A minibinder for a Halomicroarcula DUF7718 protein

A phenylalanine near the C-terminus of the target, a DUF7718 family protein from Halomicroarcula, offers a binder a large aromatic ring to surround. From there, the site runs across nonpolar leucines to a helix that mixes oily and charged side chains.

Target sequence: MAEKDYIKSAGLSHLRLRFHLVTSDGEVSEFLIQLEYNHQLVDAGPDSWCAIARFDHNPQAADGHDVTEEGLHLDLLNPDGSKYDVRRGFGPVLLGDCPTFCENYLLSRAERLLINYEQRNDILDGLFRS

Starting binder sequence: NLSKSEELLEEFRRFASAGGDGEITEEEVEEFVEEFFREQGYDISDERNYRKAKAAAEILFRRYRYWKYNR

Predicted complex (target, then binder):
């Protein structure tokens, strides 16, 4: 069993990609690949990284999803971690290709995902509350 | 009555429209937002207010660039 976990710049201020992958016998066992937003941009204080968009696969967990059965889906998240929306219809992506596909998908759309997150959560308005 | 963020967005739309088809630079957006903050009574010499103005400018410039080049 091997594990790969890293943080990568998404090319925008206060936005990063988290990549988590577990393989067993050379095959994908689970992954979590997400864009994270640092609310420190608008709230003074320490780093406050929250997920804004997430792909995951965790068939071993009780509430986990299996992309080989359900297909790949993208969770769009609220600041409190709850789901705002779930996107589907990514077509057939082989499980072994999913980690790379998900990473590229999020990085190529990071600006749009961030703008939508900022708009739907009134992030700009938060700068005037205090 | 408009919230301050709504006033900022309305003022920004007018600012961006007045430039015609010319490109607005990030520096021009920063100057616009700083002036807006001063007009609203924020002390820009306060580091916290300066950082908020820079954050607002970043958000506006990101939205402007995306709108202009991805629609």
């Amino acid at each position: 069993m091997a594990e790969k976990d890293y943080i990568k710049s998404a090319g925008l201020s206060h936005l990063r990609l988290r990549f988590h992958l577990v393989t067993s016998d050379g095959e994908v066992s689970e992954f979590l690949i997400q864009l994270e937003y640092n609310h420190q941009l608008v709230d003074a204080g320490p780093d406050s990284w929250c997920a804004i968009a997430r792909f995951d696969h965790n068939p071993q967990a009780a509430d986990g999803h299996d992309v080989t059965e359900e297909g790949l889906h993208l969770d769009l998240l609220n600041p409190d971690g709850s789901k705002y929306d779930v996107r589907r219809g990514f077509g057939p992506v082989l499980l072994g290709d999913c980690p790379t596909f998900c990473e590229n998908y999020l990085l190529s759309r990071a600006e749009r995902l961030l703008i939508n997150y900022e708009q739907r959560n009134d992030i700009l308005d938060g700068l005037f509350r205090s | 009555n408009l919230s301050k963020s709504e006033e900022l967005l309305e003022e920004f739309r007018r600012f961006a429209s007045a430039g015609g088809d010319g490109e607005i630079t990030e520096e021009e957006v920063e100057e616009f937002v700083e002036e807006f903050f001063r007009e609203q009574g924020y002390d820009i010499s306060d580091e916290r207010n300066y950082r908020k103005a820079k954050a607002a400018a970043e958000i506006l410039f990101r939205r402007y660039r995306y709108w202009k080049y991805n629609r």

In this 71-residue minibinder, helices 1 and 2 and the following loop gather around target Phe128, while helix 3 reaches across target Leu124 toward Glu118 and Ile115. Every structure and binding effect described here comes from computation, with nothing measured. Substitutions are always in the binder, and each variant is compared with the parent sequence, the best design so far.

What does F37L do in helix 2? Predicted binding is reduced, and the substitution is dropped. Leucine still meets target Phe128, but binder Phe36 and Tyr42 lose touch with that ring, suggesting that the larger Phe37 helps organize the aromatic cluster.

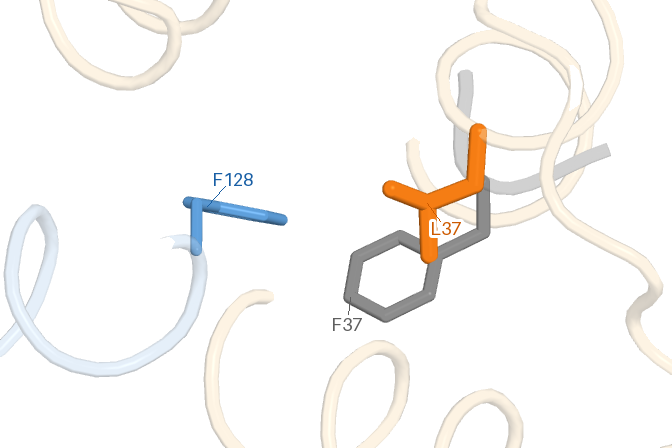
F37L beside target Phe128, with the old side chain in gray, the new one in orange and the target in blue. Throughout, dashed lines are the polar contacts of just the one model drawn; some don't hold up in repeat predictions, and the text doesn't count them.

How does K4P fare at the start of helix 1? Predicted binding is essentially unchanged, so the parent sequence stays. Proline rests against target Phe128 as lysine does, and a helix generally tolerates proline in its first turn.

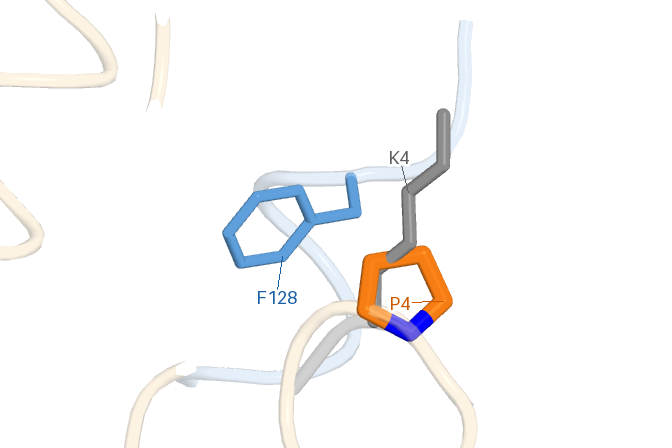
K4P next to target Phe128.

What follows from A56T, R62E and Y66H in helix 3? Predicted binding is greatly reduced, and the variant, which has no reliable modelled placement, is discarded. In the parent sequence, Ala56 grazes target Leu124 and Leu127, Arg62 forms a salt bridge with target Glu118, and Tyr66 lies against target Arg112 and Ile115. A glutamate at position 62 could repel target Glu111 and Glu118, though the three effects cannot be separated.

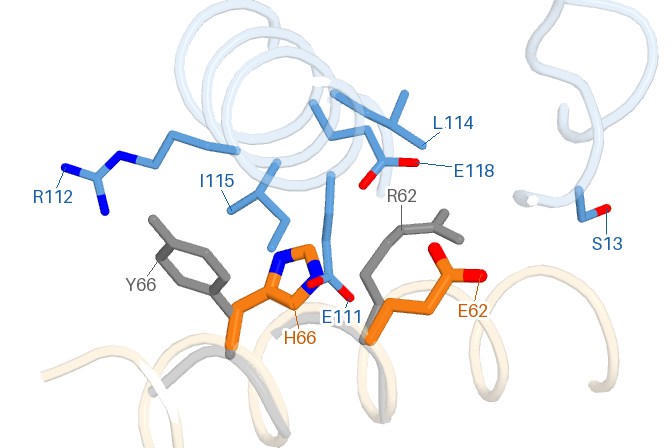
R62E and Y66H overlaid on the parent pose, near target Glu111, Arg112, Ile115 and Glu118.

What about K4G, R48A and R62A together? This set sharply reduces predicted binding and is not kept. Binder Ala62 loses the salt bridge to target Glu118, binder Gly4 only brushes target Phe128, and position 48 gives up a faint contact with target Ala44. Trimming side chains at both ends of the interface may compound the cost.

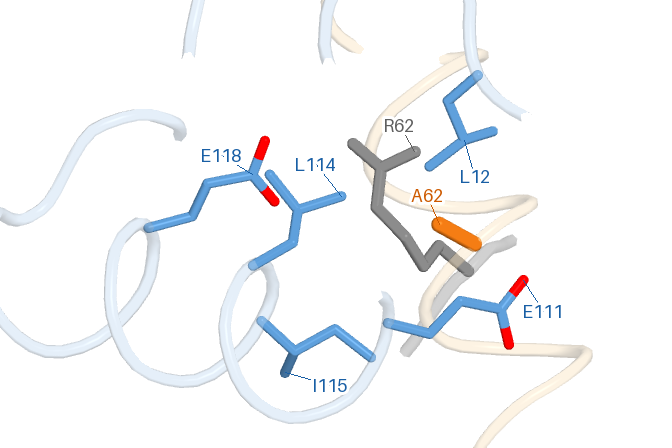
R62A among target Leu12, Glu111, Leu114, Ile115 and Glu118.

How does R62A behave alongside Y66D? Predicted binding is reduced, leaving the parent sequence in place. Binder Asp66 gains a salt bridge with target Arg112, while binder Ala62 still touches target Glu111 and Ile115 but loses Leu114 and the bridge to Glu118. The new charge pair apparently does not cover the losses.

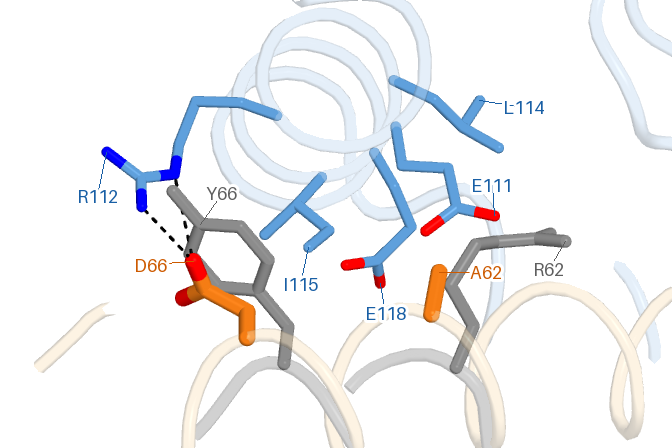
R62A and Y66D with target Glu111, Arg112, Leu114, Ile115 and Glu118.

What happens with R48K and I59K? Predicted binding is strongly reduced, no dependable bound arrangement emerges, and neither is retained. Binder Arg48 is peripheral, whereas Ile59 sits against target Glu118 and Leu124. Burying a lysine beside that leucine could be costly despite the nearby acid, although this pair does not isolate it.

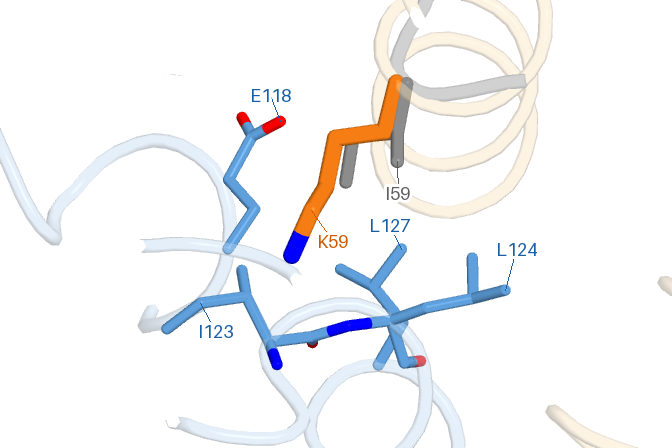
I59K superimposed on the parent pose, with target Glu118, Ile123, Leu124 and Leu127.

And I59T on its own? Predicted binding is again greatly reduced, with no trustworthy placement, so binder Ile59 stays. Threonine is branched like isoleucine but smaller and polar, which suggests that the spot beside target Leu124 needs nonpolar bulk.

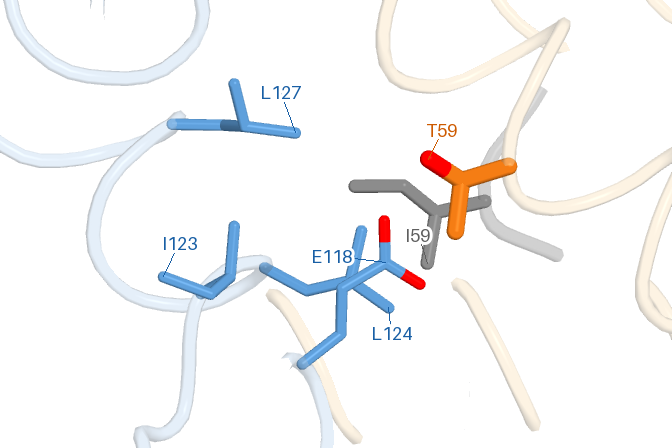
I59T with target Glu118, Ile123, Leu124 and Leu127.

What is the effect of E58S in helix 3? It leaves predicted binding about the same and is not adopted. The hydrogen bond from binder Glu58 to target Ser13 disappears, while binder Lys52 gains one to the backbone of target Arg129 and binder Arg62 reaches target Leu12. The lost bond seems either minor or compensated.

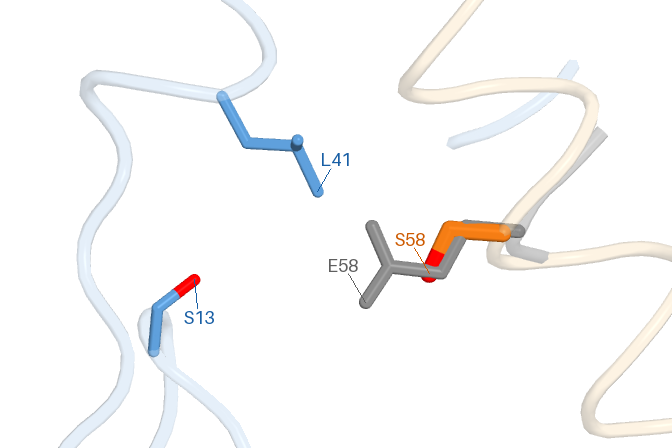
E58S near target Ser13 and Leu41.

Where do L8Q and R48K lead? Predicted binding is reduced, and both are set aside. In helix 1, binder Leu8 spans target Leu124 and Phe128, but glutamine keeps only Phe128, and binder Lys48 finds no lasting partner. Other contacts shift in both directions. A polar amide probably suits this oily patch less well, though R48K may contribute.

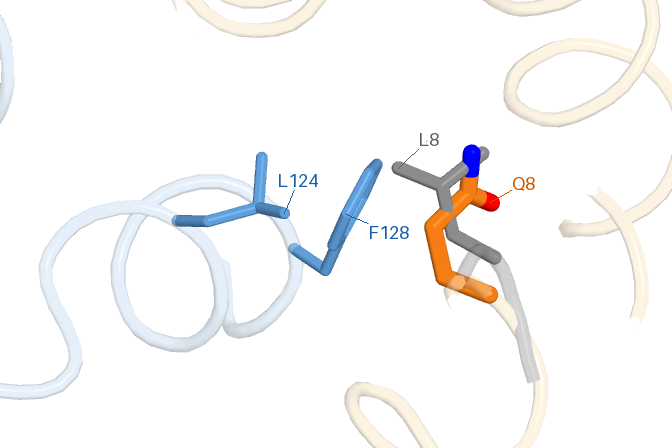
L8Q beside target Leu124 and Phe128.

What does A55F do in helix 3? Predicted binding is improved, and this variant becomes the parent sequence. Alanine touches target Leu41 and Leu127, and phenylalanine keeps both while extending to target His14 and Tyr37. The ring plausibly fills space that a methyl group leaves empty. Binder Tyr42 also gains a hydrogen bond to the backbone of target Phe128, and binder Tyr66 gains one to target Arg112.

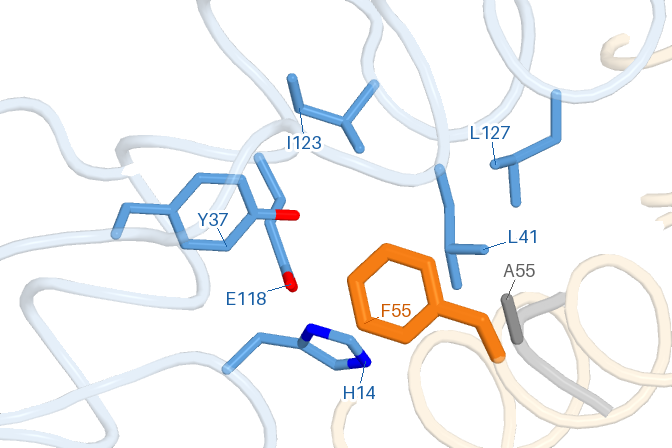
A55F among target His14, Tyr37, Leu41 and Leu127.

How does the loop substitution Y42F compare? Predicted binding is effectively unchanged, and binder Tyr42 remains. Removing the hydroxyl removes the hydrogen bond to the backbone of target Phe128, but the ring contact persists, and the backbone of binder Ser5 gains a bond to target Asp125. The hydroxyl appears dispensable.

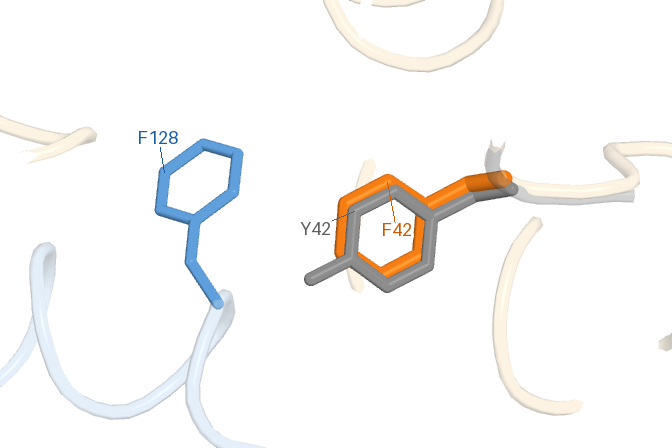
Y42F next to target Phe128.

What comes of pairing I59L with Y66A? The pair reduces predicted binding and is dropped. Binder Leu59 preserves the contacts with target Glu118 and Leu124, but binder Ala66 scarcely reaches target Arg112 and Ile115 and loses the hydrogen bond to Arg112. Binder Ser3 and Tyr42 lose hydrogen bonds too. The missing ring is a plausible cause, but leucine's different shape could also matter.

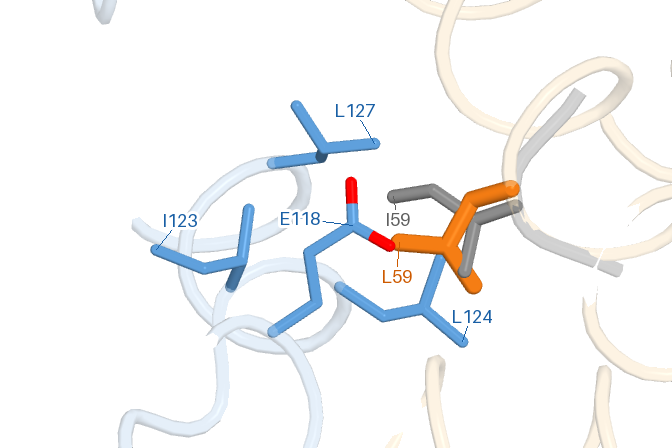
I59L with target Glu118, Ile123, Leu124 and Leu127.

How do E58L, R63W and Y66F fare together? Predicted binding is improved, and all three enter the parent sequence. Where binder Arg63 meets only target Gln119, tryptophan also covers target Ile115, Glu118 and Leu124 and hydrogen-bonds to Glu118. Its broad ring and NH donor seem suited to this mixed surface. Binder Leu58 trades a hydrogen bond for simple contact with target Ser13, and binder Phe66 loses the bond to target Arg112 but adds contact with Glu111. No one substitution can take the credit.

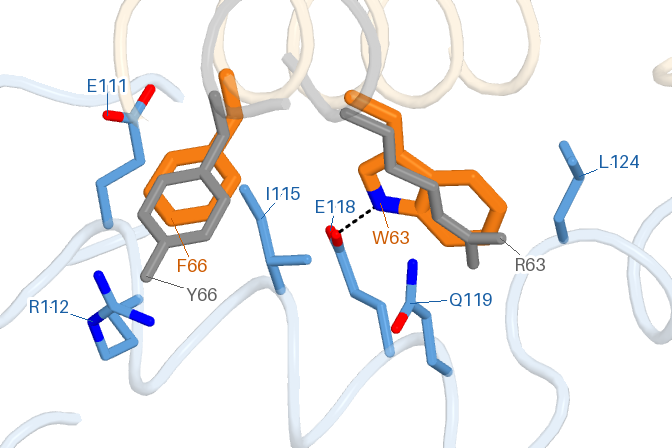
R63W and Y66F with target Glu111, Arg112, Ile115, Glu118, Gln119 and Leu124.

What about F37I, A56S and L58I? Predicted binding is reduced by a large margin, so none is carried forward. Binder Ile37 still meets target Phe128, and binder Ser56 stays marginal, like alanine. Binder Ile58 leaves target Ser13 and only skims His14, while binder Phe55 loses target Tyr37 and His39. All three new residues favor helices less than those they replace, which might disturb the fold, but the contacts do not single out a cause.

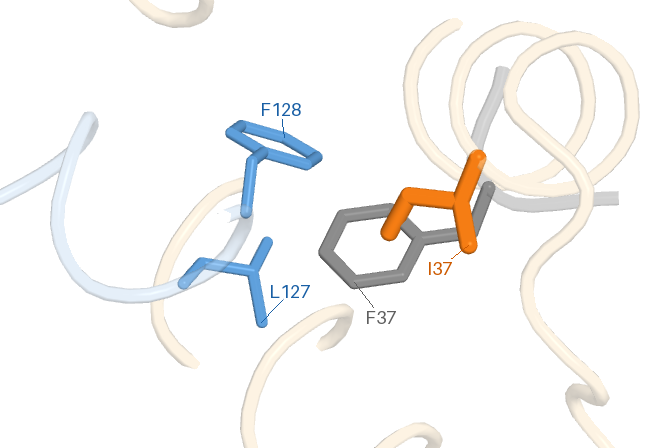
F37I beside target Leu127 and Phe128.

What happens when K4P accompanies L60V? Predicted binding is improved, giving a new parent sequence. In helix 3, Val60 settles against target Leu124, where leucine has no consistent contact. Binder Pro4 stays on target Phe128 but, lacking a backbone NH, loses a hydrogen bond to target Asp125. The earlier neutral result for K4P points toward L60V, though it comes from a different parent sequence.

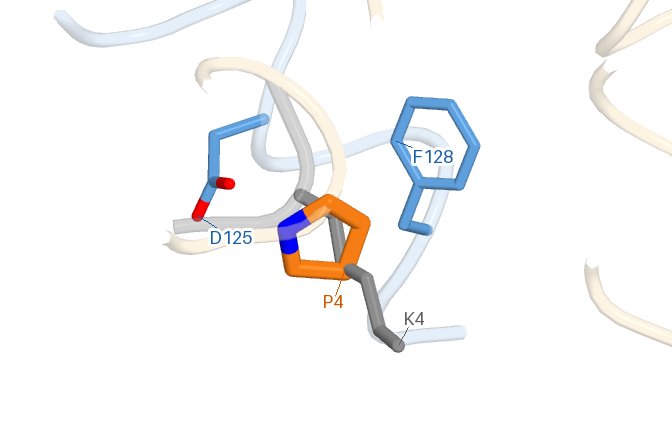
K4P with target Asp125 and Phe128.

What does R62G do alone? It greatly reduces predicted binding, leaves no credible docked arrangement and is rejected. Glycine removes the side chain that lies along target Leu114 and Ile115 and pairs with Glu118, and it may also loosen helix 3. Every variant that replaces binder Arg62 fares worse, consistent with a need for its reach and charge.

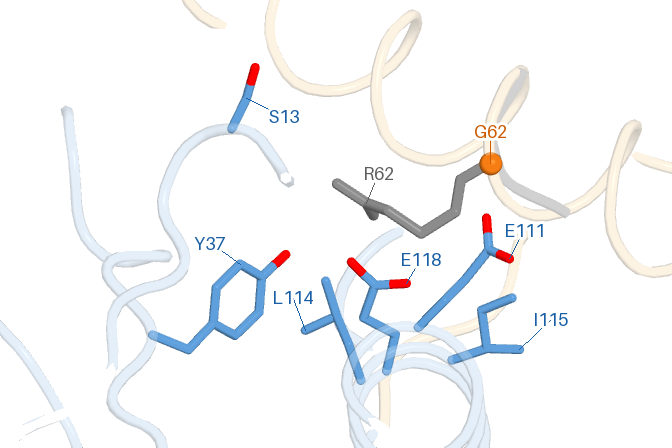
R62G overlaid on the parent pose, near target Glu111, Leu114, Ile115 and Glu118.

The best design overall carries K4P, A55F, E58L, L60V, R63W and Y66F. Its predicted binding is greatly improved over the start, and its interface is modelled with confidence.

Final binder sequence: NLSPSEELLEEFRRFASAGGDGEITEEEVEEFVEEFFREQGYDISDERNYRKAKFAALIVFRWYRFWKYNR

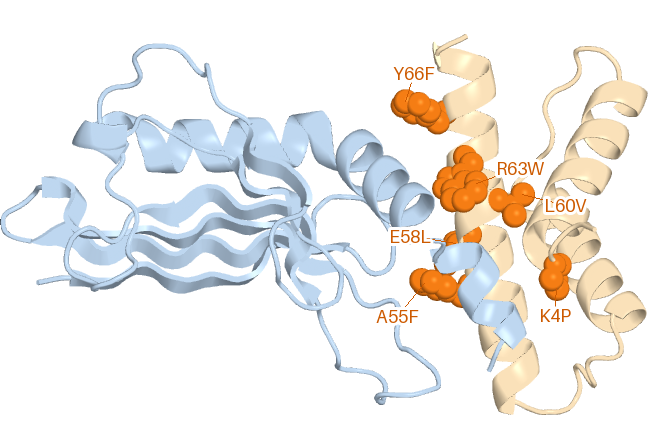
The whole final complex, with the target in pale blue, the binder in pale orange and the side chains that differ from the start as orange spheres.

The predictions favor a binder that cups target Phe128 with Leu8 and aromatic rings at positions 36, 37 and 42, while its Ser3 and Ser5 hydrogen-bond to target Asp125. Along helix 3, they favor Phe55 reaching toward target His14 and Tyr37, nonpolar Ile59 against target Leu124, and Arg62 paired with target Glu118. Binder Leu58, Trp63 and Phe66 are supported as a group, as are Pro4 and Val60.

There is some latitude at binder positions 4 and 58 and in the hydroxyl of Tyr42. The predictions argue against replacing binder Arg62, making position 59 polar or removing the ring at position 37. Less directly, through combined substitutions, they also discourage a polar residue at position 8 and a small one at position 66.